# Mutating a nanobody against a Luteimonas DUF7079 family protein

The target is a DUF7079 family protein from an unclassified Luteimonas: MPPSNKASPVQPSVEPKRLQLWQALSALFLDTEIDDGAIAAIARVVRDTSYSADEVHRALWGEVYPVLAPNLRSVAGNWSGWSDAWLLVHLRVHIGAVPTPRGRVAAAIVHDWTRVAAHLPPEFA

The starting binder is a 115-residue nanobody (VHH): EVQLVESGGGLVQTGDSLRLSCAASGSTSGIDIMAWFRQAPGKQRELVARVTKEGTILYADFAKVRFTISRDTAKQTVYLQMSSLRPEDTAVYYCAVSKYLELYWGQGTQVTVSS

Predicted structure:
Amino acid sequence: MPPSNKASPVQPSVEPKRLQLWQALSALFLDTEIDDGAIAAIARVVRDTSYSADEVHRALWGEVYPVLAPNLRSVAGNWSGWSDAWLLVHLRVHIGAVPTPRGRVAAAIVHDWTRVAAHLPPEFA
Amino acid sequence: EVQLVESGGGLVQTGDSLRLSCAASGSTSGIDIMAWFRQAPGKQRELVARVTKEGTILYADFAKVRFTISRDTAKQTVYLQMSSLRPEDTAVYYCAVSKYLELYWGQGTQVTVSS
Repeated sequence: MPPSNKASPVQPSVEPKRLQLWQALSALFLDTEIDDGAIAAIARVVRDTSYSADEVHRALWGEVYPVLAPNLRSVAGNWSGWSDAWLLVHLRVHIGAVPTPRGRVAAAIVHDWTRVAAHLPPEFA
Repeated sequence: EVQLVESGGGLVQTGDSLRLSCAASGSTSGIDIMAWFRQAPGKQRELVARVTKEGTILYADFAKVRFTISRDTAKQTVYLQMSSLRPEDTAVYYCAVSKYLELYWGQGTQVTVSS
């Protein structure tokens, strides 16, 4: 029998640019409307981190969304943001395929992401 | 309310080992993630390591080789085994836990590594 290919319980370290990407993407999950200036600022951070479109997709849908989506379902959701410490404690780097999200919260995130992606190369859409 | 008590800090010499402990007490149901942070004088607080209730671990780059985080879920206690200590590891070490996505902090334990 080949050795088990169990995932290690130790996750990859979080690069400073990954944390910057998480902070930018987290803004999509604030319990408030996101104006055009904030959208452009998110796009600028995405571009500055130099992650590929596939990596940004994984970060958004595999790393940020599973943890922060409940904030958009809460009556008393967070509208001021999350600290670096909070993100480092709660998020983890995702490896592998990211399932397509469904539902009203996912659709709201797709809407705002489409606004961000309008500032990025077409493969980010 | 959850209360966190760190212990095991102290003054040690370069190359020594030290084991930190942090026990959570009070309202501990709902604790998912336990973590260590540190803050050196004049610097920002930085993650050392964190561990989930499922045993998944994340280390900061500086901690990967020399530090080991572990957890005793029955005692609601998290440990940080530090080896090959260096003067730059001198800091206040803080325990943190996440309970229902809220962070709670201990008061910290001082680690001082002398030449």

Residues are numbered sequentially along each chain, not by an antibody scheme. Every structure and every effect on binding described here is computed rather than measured.

The site has two parts. One is a target loop running from P9 to V14, which the nanobody meets mainly with CDR2. Binder I57 makes backbone-to-backbone hydrogen bonds with target P9 and Q11, binder T56 and L58 rest against the loop, and binder Y59 and D61 hydrogen-bond to target S13.

The other is a helical patch of target A85, W86, L88, V89 and H90, followed by L91 and R92. The nanobody covers it with I33 from CDR1, R50 from CDR2, S98, L101 and L103 from CDR3, and framework residues F37, L47 and W105. Each mutant is built on and compared with the best design so far, which I call the reference.

## 1. L101F

The L101F mutant's predicted engagement with the target fades. In the reference, this CDR3 leucine lies against target W86 and H90, and its backbone hydrogen-bonds to W86. Phenylalanine keeps that bond but trades the packing for contact with target N78. The pose shifts, and binder I57 loses its backbone bond to target P9. The ring probably fits poorly where the leucine sits, and L101 stays.

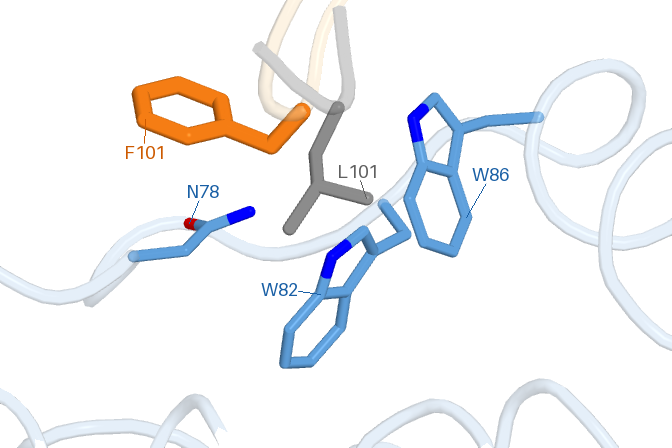
L101F near target N78, W82 and W86, with the old binder laid onto the new pose, the old side chain in gray, the new one in orange and target residues in blue. In every panel, a dashed line is a polar contact in that particular model; the text counts only contacts that most of the models share.

## 2. L58K

L58K is predicted to weaken binding severely. The CDR2 leucine nestles against target Q11, S13 and V14, whereas the lysine mutant cannot be placed on the target reliably. A plausible reason is the cost of putting a charge where a nonpolar side chain is partly buried. The reference is unchanged.

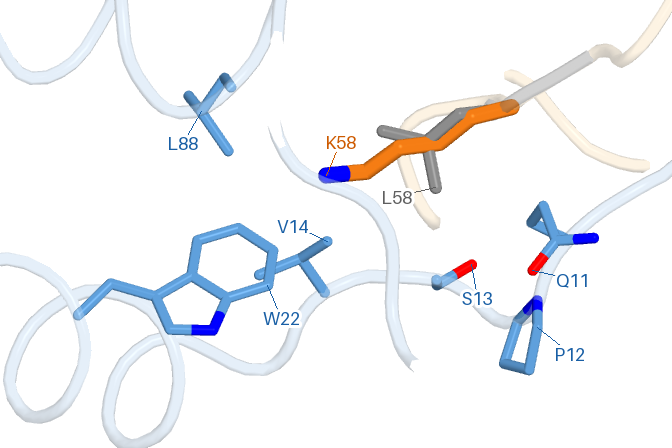
L58K laid onto the earlier design's pose, with target Q11 to V14, W22 and L88.

## 3. Y100R/L101P

For Y100R/L101P, binding is expected to fall. In CDR3, Y100 has no consistent target contact, and arginine only grazes target V67 and H90. Proline at 101 retains the backbone bond to target W86 but gives up the packing against W86 and H90. As the binder shifts, it picks up contacts with target V10 and S13 while losing others with P9, Q11 and L91. I suspect the missing leucine, but the mutations are not separated, and neither is kept.

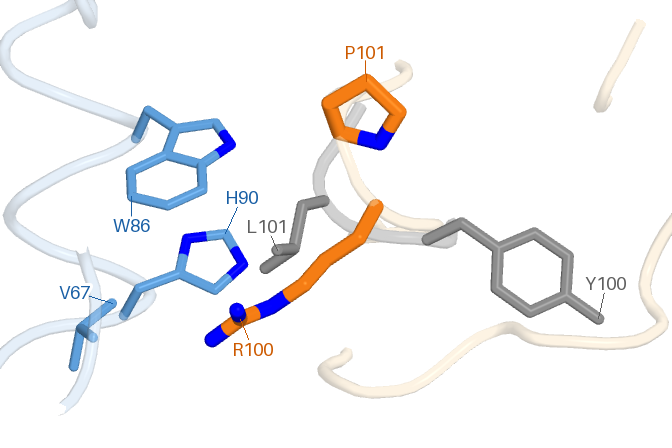
Y100R/L101P with target V67, W86 and H90.

## 4. L58I/L101I

In predicted binding, L58I/L101I falls far short of the reference. Binder L58 normally sits on the target loop and L101 on the helical patch, so this mutant touches both parts of the site. It yields no trustworthy pose. Isoleucine branches closer to the backbone, which may spoil the fit at either position or both. Both leucines remain.

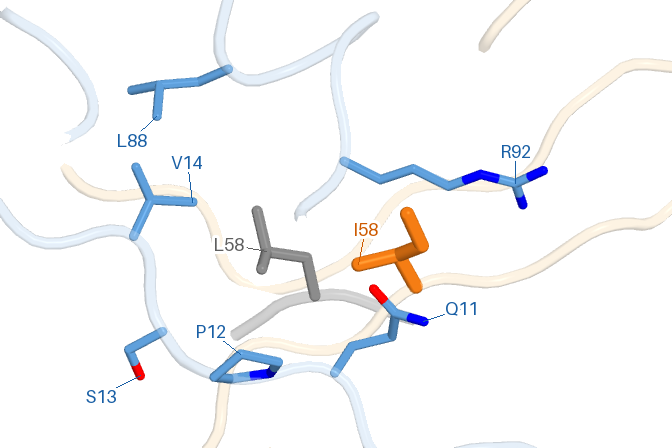
L58I with target Q11 to V14, L88 and R92.

## 5. T56N

The computed verdict on T56N is an improved binder. Threonine and asparagine at this CDR2 position both lean on target Q11, and the neighbouring binder L58 loses its own contact with that residue. A small polar amide is reasonable beside a glutamine, but the contacts do not explain the gain. T56N becomes the reference.

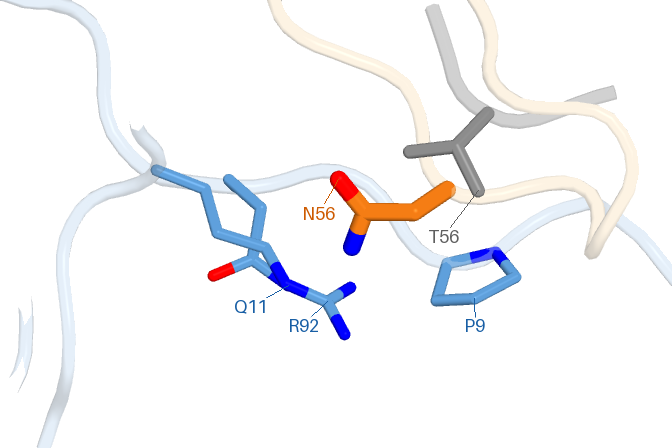
T56N with target P9, Q11 and R92.

## 6. L58P

With L58P, predicted affinity is sharply lowered. The leucine's packing against target S13 and V14 disappears, and proline finds no lasting contact of its own. The pose moves, binder N56 leaves target Q11, and binder I57 loses its backbone pairing with target P9 and Q11. Proline probably both removes useful nonpolar surface and distorts the CDR2 backbone beside the loop. It is discarded.

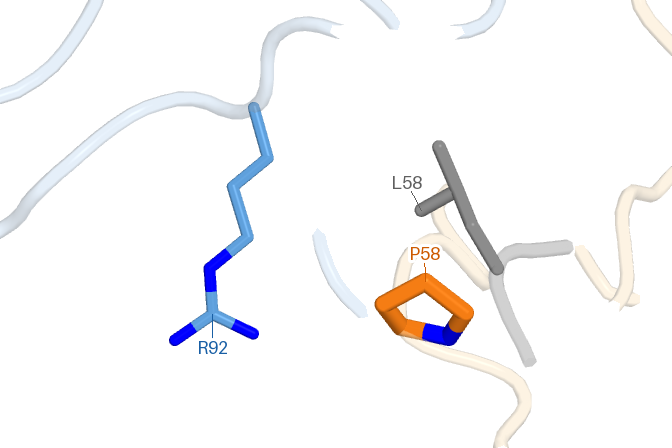
L58P with target R92, the old binder laid onto the new pose.

## 7. I33Y

The I33Y mutant's modelled engagement with the target remains about steady. Tyrosine at this CDR1 position covers target V89 and H90, as isoleucine does. In a shifted pose, binder F37 reaches target L88, and binder L58 reaches target P12 and V93. Against that, binder N56 loses its contact with the loop and I57 its backbone pairing. Gains and losses may roughly cancel, and the reference keeps I33.

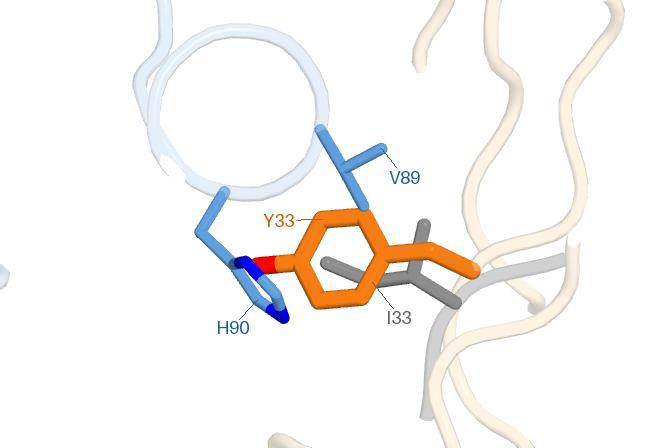
I33Y with target V89 and H90.

## 8. L101R

L101R is predicted to weaken binding. Arginine preserves the backbone bond to target W86 and adds a hydrogen bond to the backbone of target V67, but the leucine's packing against W86 and H90 is gone. Binder N56 and I57 also lose their respective contact and backbone pairing with the loop. The new polar bond apparently does not repay these losses, and the mutation is dropped.

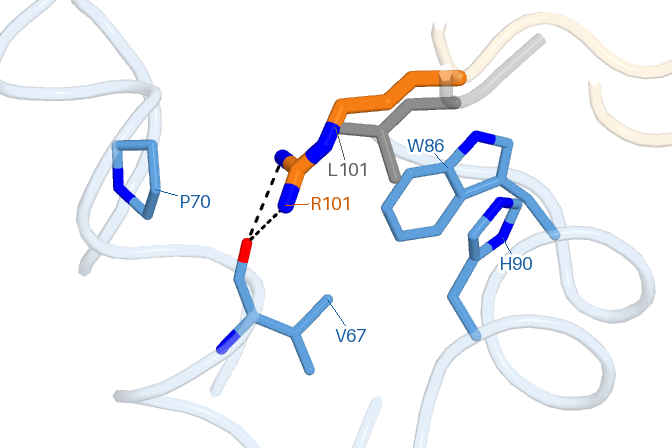
L101R with target V67, P70, W86 and H90.

## 9. I57L

For I57L, binding is expected to rise. Both residues pair their backbone with target P9 and Q11. In the current reference, however, the isoleucine side chain touches target S8, while leucine settles against V10. Binder L58 also recovers its contact with target Q11. Valine is a better nonpolar partner than serine, which may account for the gain. The reference is now T56N/I57L.

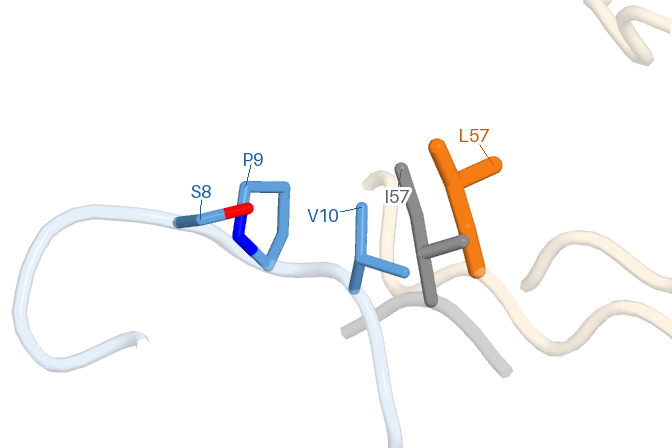
I57L with target S8, P9 and V10.

## 10. I33L/L101Q

The I33L/L101Q mutant's computed binding trails the reference by a wide margin. Leucine at 33 still meets target V89 and H90. Glutamine at 101 keeps the backbone bond to target W86 but no longer packs against W86 or H90. The binder moves, and its L57 loses both the backbone pairing and the contact with target V10. Either mutation could be responsible, and neither is carried forward.

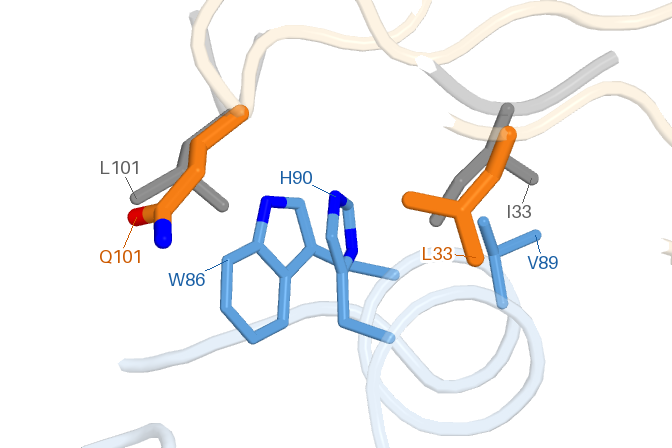
I33L/L101Q with target W86, V89 and H90.

## 11. N56Q/L103I

The predicted verdict on N56Q/L103I is a badly impaired binder. In this reference, binder N56 hydrogen-bonds to the backbone of target P9 and rests on Q11, and the longer glutamine holds neither contact. In CDR3, L103 spans target A85, W86, V89 and H90, while isoleucine reaches only A85 and W86.

The pose shifts, giving binder D61 more contact with target S13 but breaking the backbone pairing of binder L57 and pulling binder L58 off target V14. Both mutations are chemically conservative, so length or shape probably matters, though their shares cannot be told apart. The reference stands.

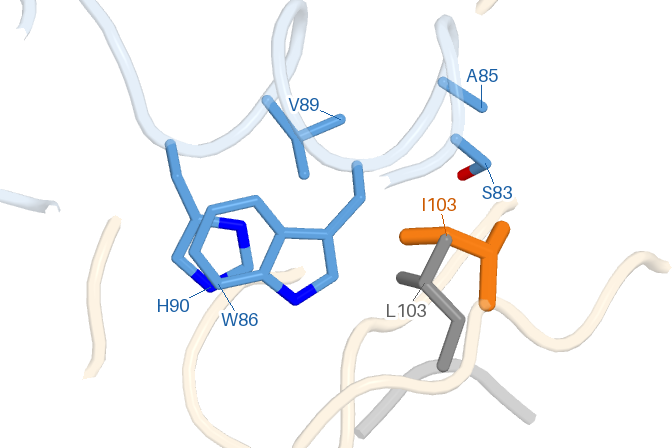
L103I with target S83, A85, W86, V89 and H90.

## 12. I33L

With I33L alone, predicted affinity is greatly lowered. Leucine stays on target V89 but loses H90, and binder L101 loses H90 too. At the loop, binder L58 leaves target V14, and binder Y59 drops its backbone bond to target S13.

This mutation could therefore explain much of mutant 10. Since tyrosine is tolerated here in an earlier reference, neither bulk nor the loss of isoleucine's branching is a sufficient explanation. The precise fit around target H90 may be what matters. I33 is retained.

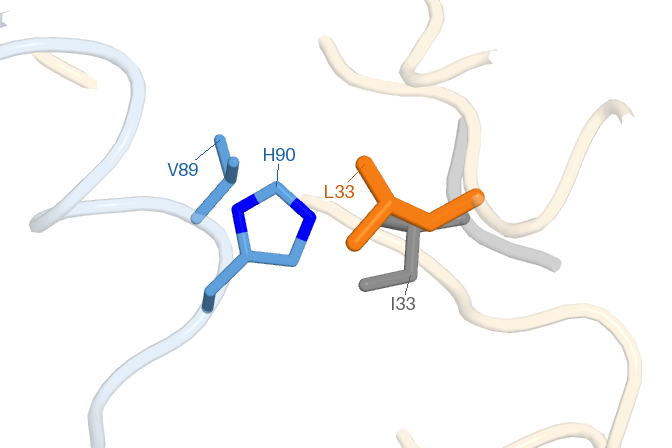
I33L with target V89 and H90.

## 13. R50E/Y59K

The R50E/Y59K mutant's predicted engagement with the target fades drastically. Binder R50 sits near target R92, so glutamate might seem to turn repulsion into attraction. But R50 also lies against target V89 and hydrogen-bonds to its backbone, and a charged glutamate cannot donate such a bond. Binder Y59 bonds to target S13 through its backbone, which lysine could in principle do as well. No dependable pose emerges, so the cause remains unassigned, and both mutations are dropped.

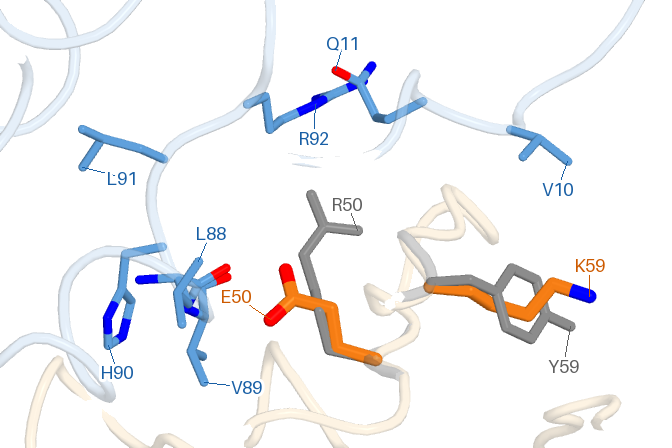
R50E/Y59K laid onto the earlier design's pose, with target V10, Q11 and L88 to R92.

## 14. L101F

L101F, now on the T56N/I57L reference, is predicted to weaken binding greatly. The ring lies against target G77, N78 and W82, abandoning W86 and H90, and this time its backbone bond to W86 goes too. In the shifted pose, binder Y100 bonds to W86 instead, and binder K64 touches target V10. Binder L47 loses target L88, and binder L57 loses target V10 and its bond to P9. Again the ring seems to find other partners at the expense of the wider interface, and L101 stays.

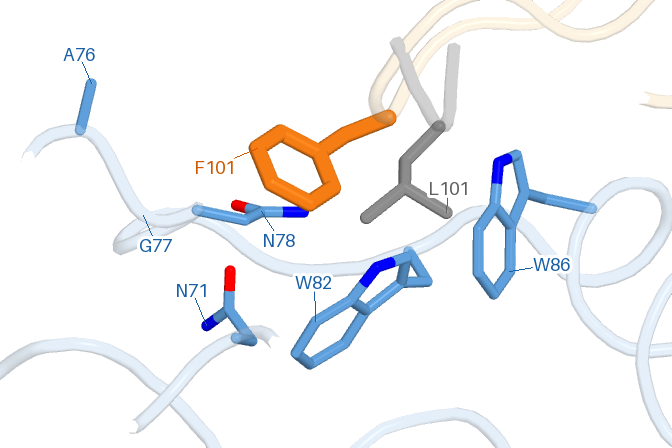
L101F with target N71, A76, G77, N78, W82 and W86, the old binder laid onto the new pose.

## 15. E54D/G55P

For E54D/G55P, binding is expected to rise. In CDR2, E54 has no stable partner on the target, whereas the shorter aspartate forms a salt bridge with target R92. Proline at 55 only brushes target P9, as glycine does, but may stiffen the turn. Binder R50 also gains hydrogen bonds to target Q11 and to the backbone of L88 and L91, linking the two parts of the site. Neither mutation is tested alone, so the credit belongs to the pair, and both enter the reference.

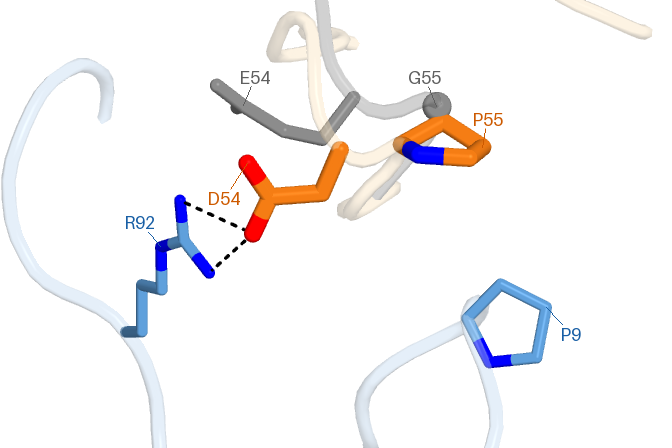
E54D/G55P with target P9 and R92.

## 16. L57G

The L57G mutant's modelled binding falls far below the reference. Leucine rests on target P9 and V10 while its backbone pairs with P9 and Q11, and glycine sustains none of this. Binder R50 also loses its bonds to target Q11 and L88, and binder N56 its contact with target R92. Glycine can make backbone bonds, so their loss suggests that a side chain helps hold this segment in place. L57 is kept.

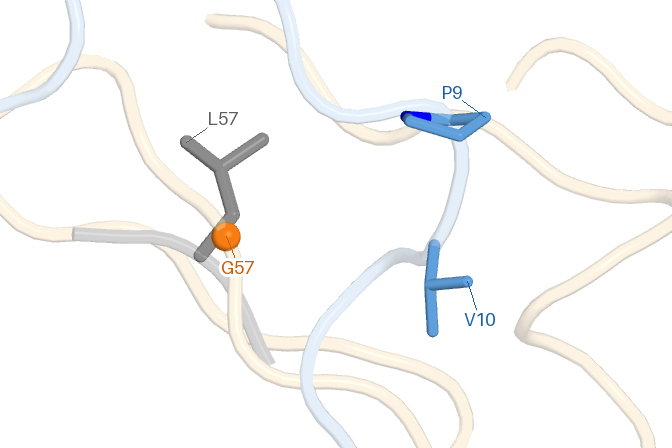
L57G with target P9 and V10.

## The final design and what the target wants

The best design is E54D/G55P/T56N/I57L, predicted to bind far better than the starting nanobody: EVQLVESGGGLVQTGDSLRLSCAASGSTSGIDIMAWFRQAPGKQRELVARVTKDPNLLYADFAKVRFTISRDTAKQTVYLQMSSLRPEDTAVYYCAVSKYLELYWGQGTQVTVSS

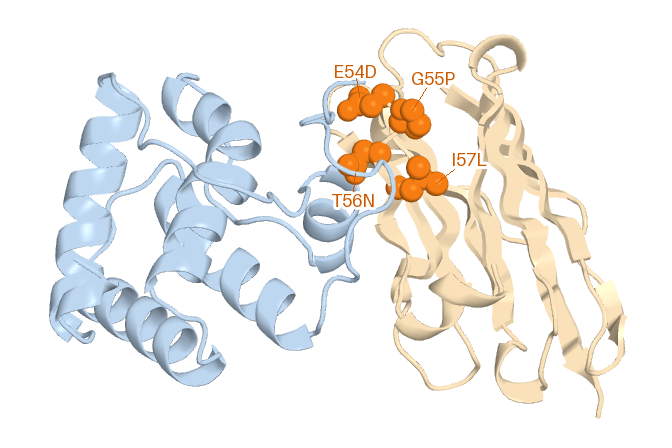
The final complex, with the target in pale blue, the binder in pale orange and the side chains that differ from the start as orange spheres.

Along the target loop, the predictions favor a CDR2 that pairs its backbone with target P9 and Q11, a pairing disturbed in many of the poorer mutants. Leucine is preferred at binder 57, against target P9 and V10, and at binder 58, against target Q11, S13 and V14. Asparagine is favored at binder 56, as is the combination of D54 and P55, which places an acid beside target R92. Binder Y59 and D61 supply hydrogen bonds to target S13.

On the helical patch, the predictions favor closely fitted nonpolar side chains: binder I33 over target V89 and H90, with tyrosine tolerated, and binder L101 against target W86 and H90. The broad packing of binder L103 and the hydrogen bonds donated by R50 also look worth preserving, although neither position is mutated alone. Binder F37, L47, S98 and W105 complete this face and remain untested.

The predictions disfavor glycine at binder 57, lysine or proline at 58, phenylalanine or arginine at 101, and leucine at 33. Even exchanging leucine and isoleucine calls for care, since the same swap is predicted to help at 57 and to cost heavily at 33.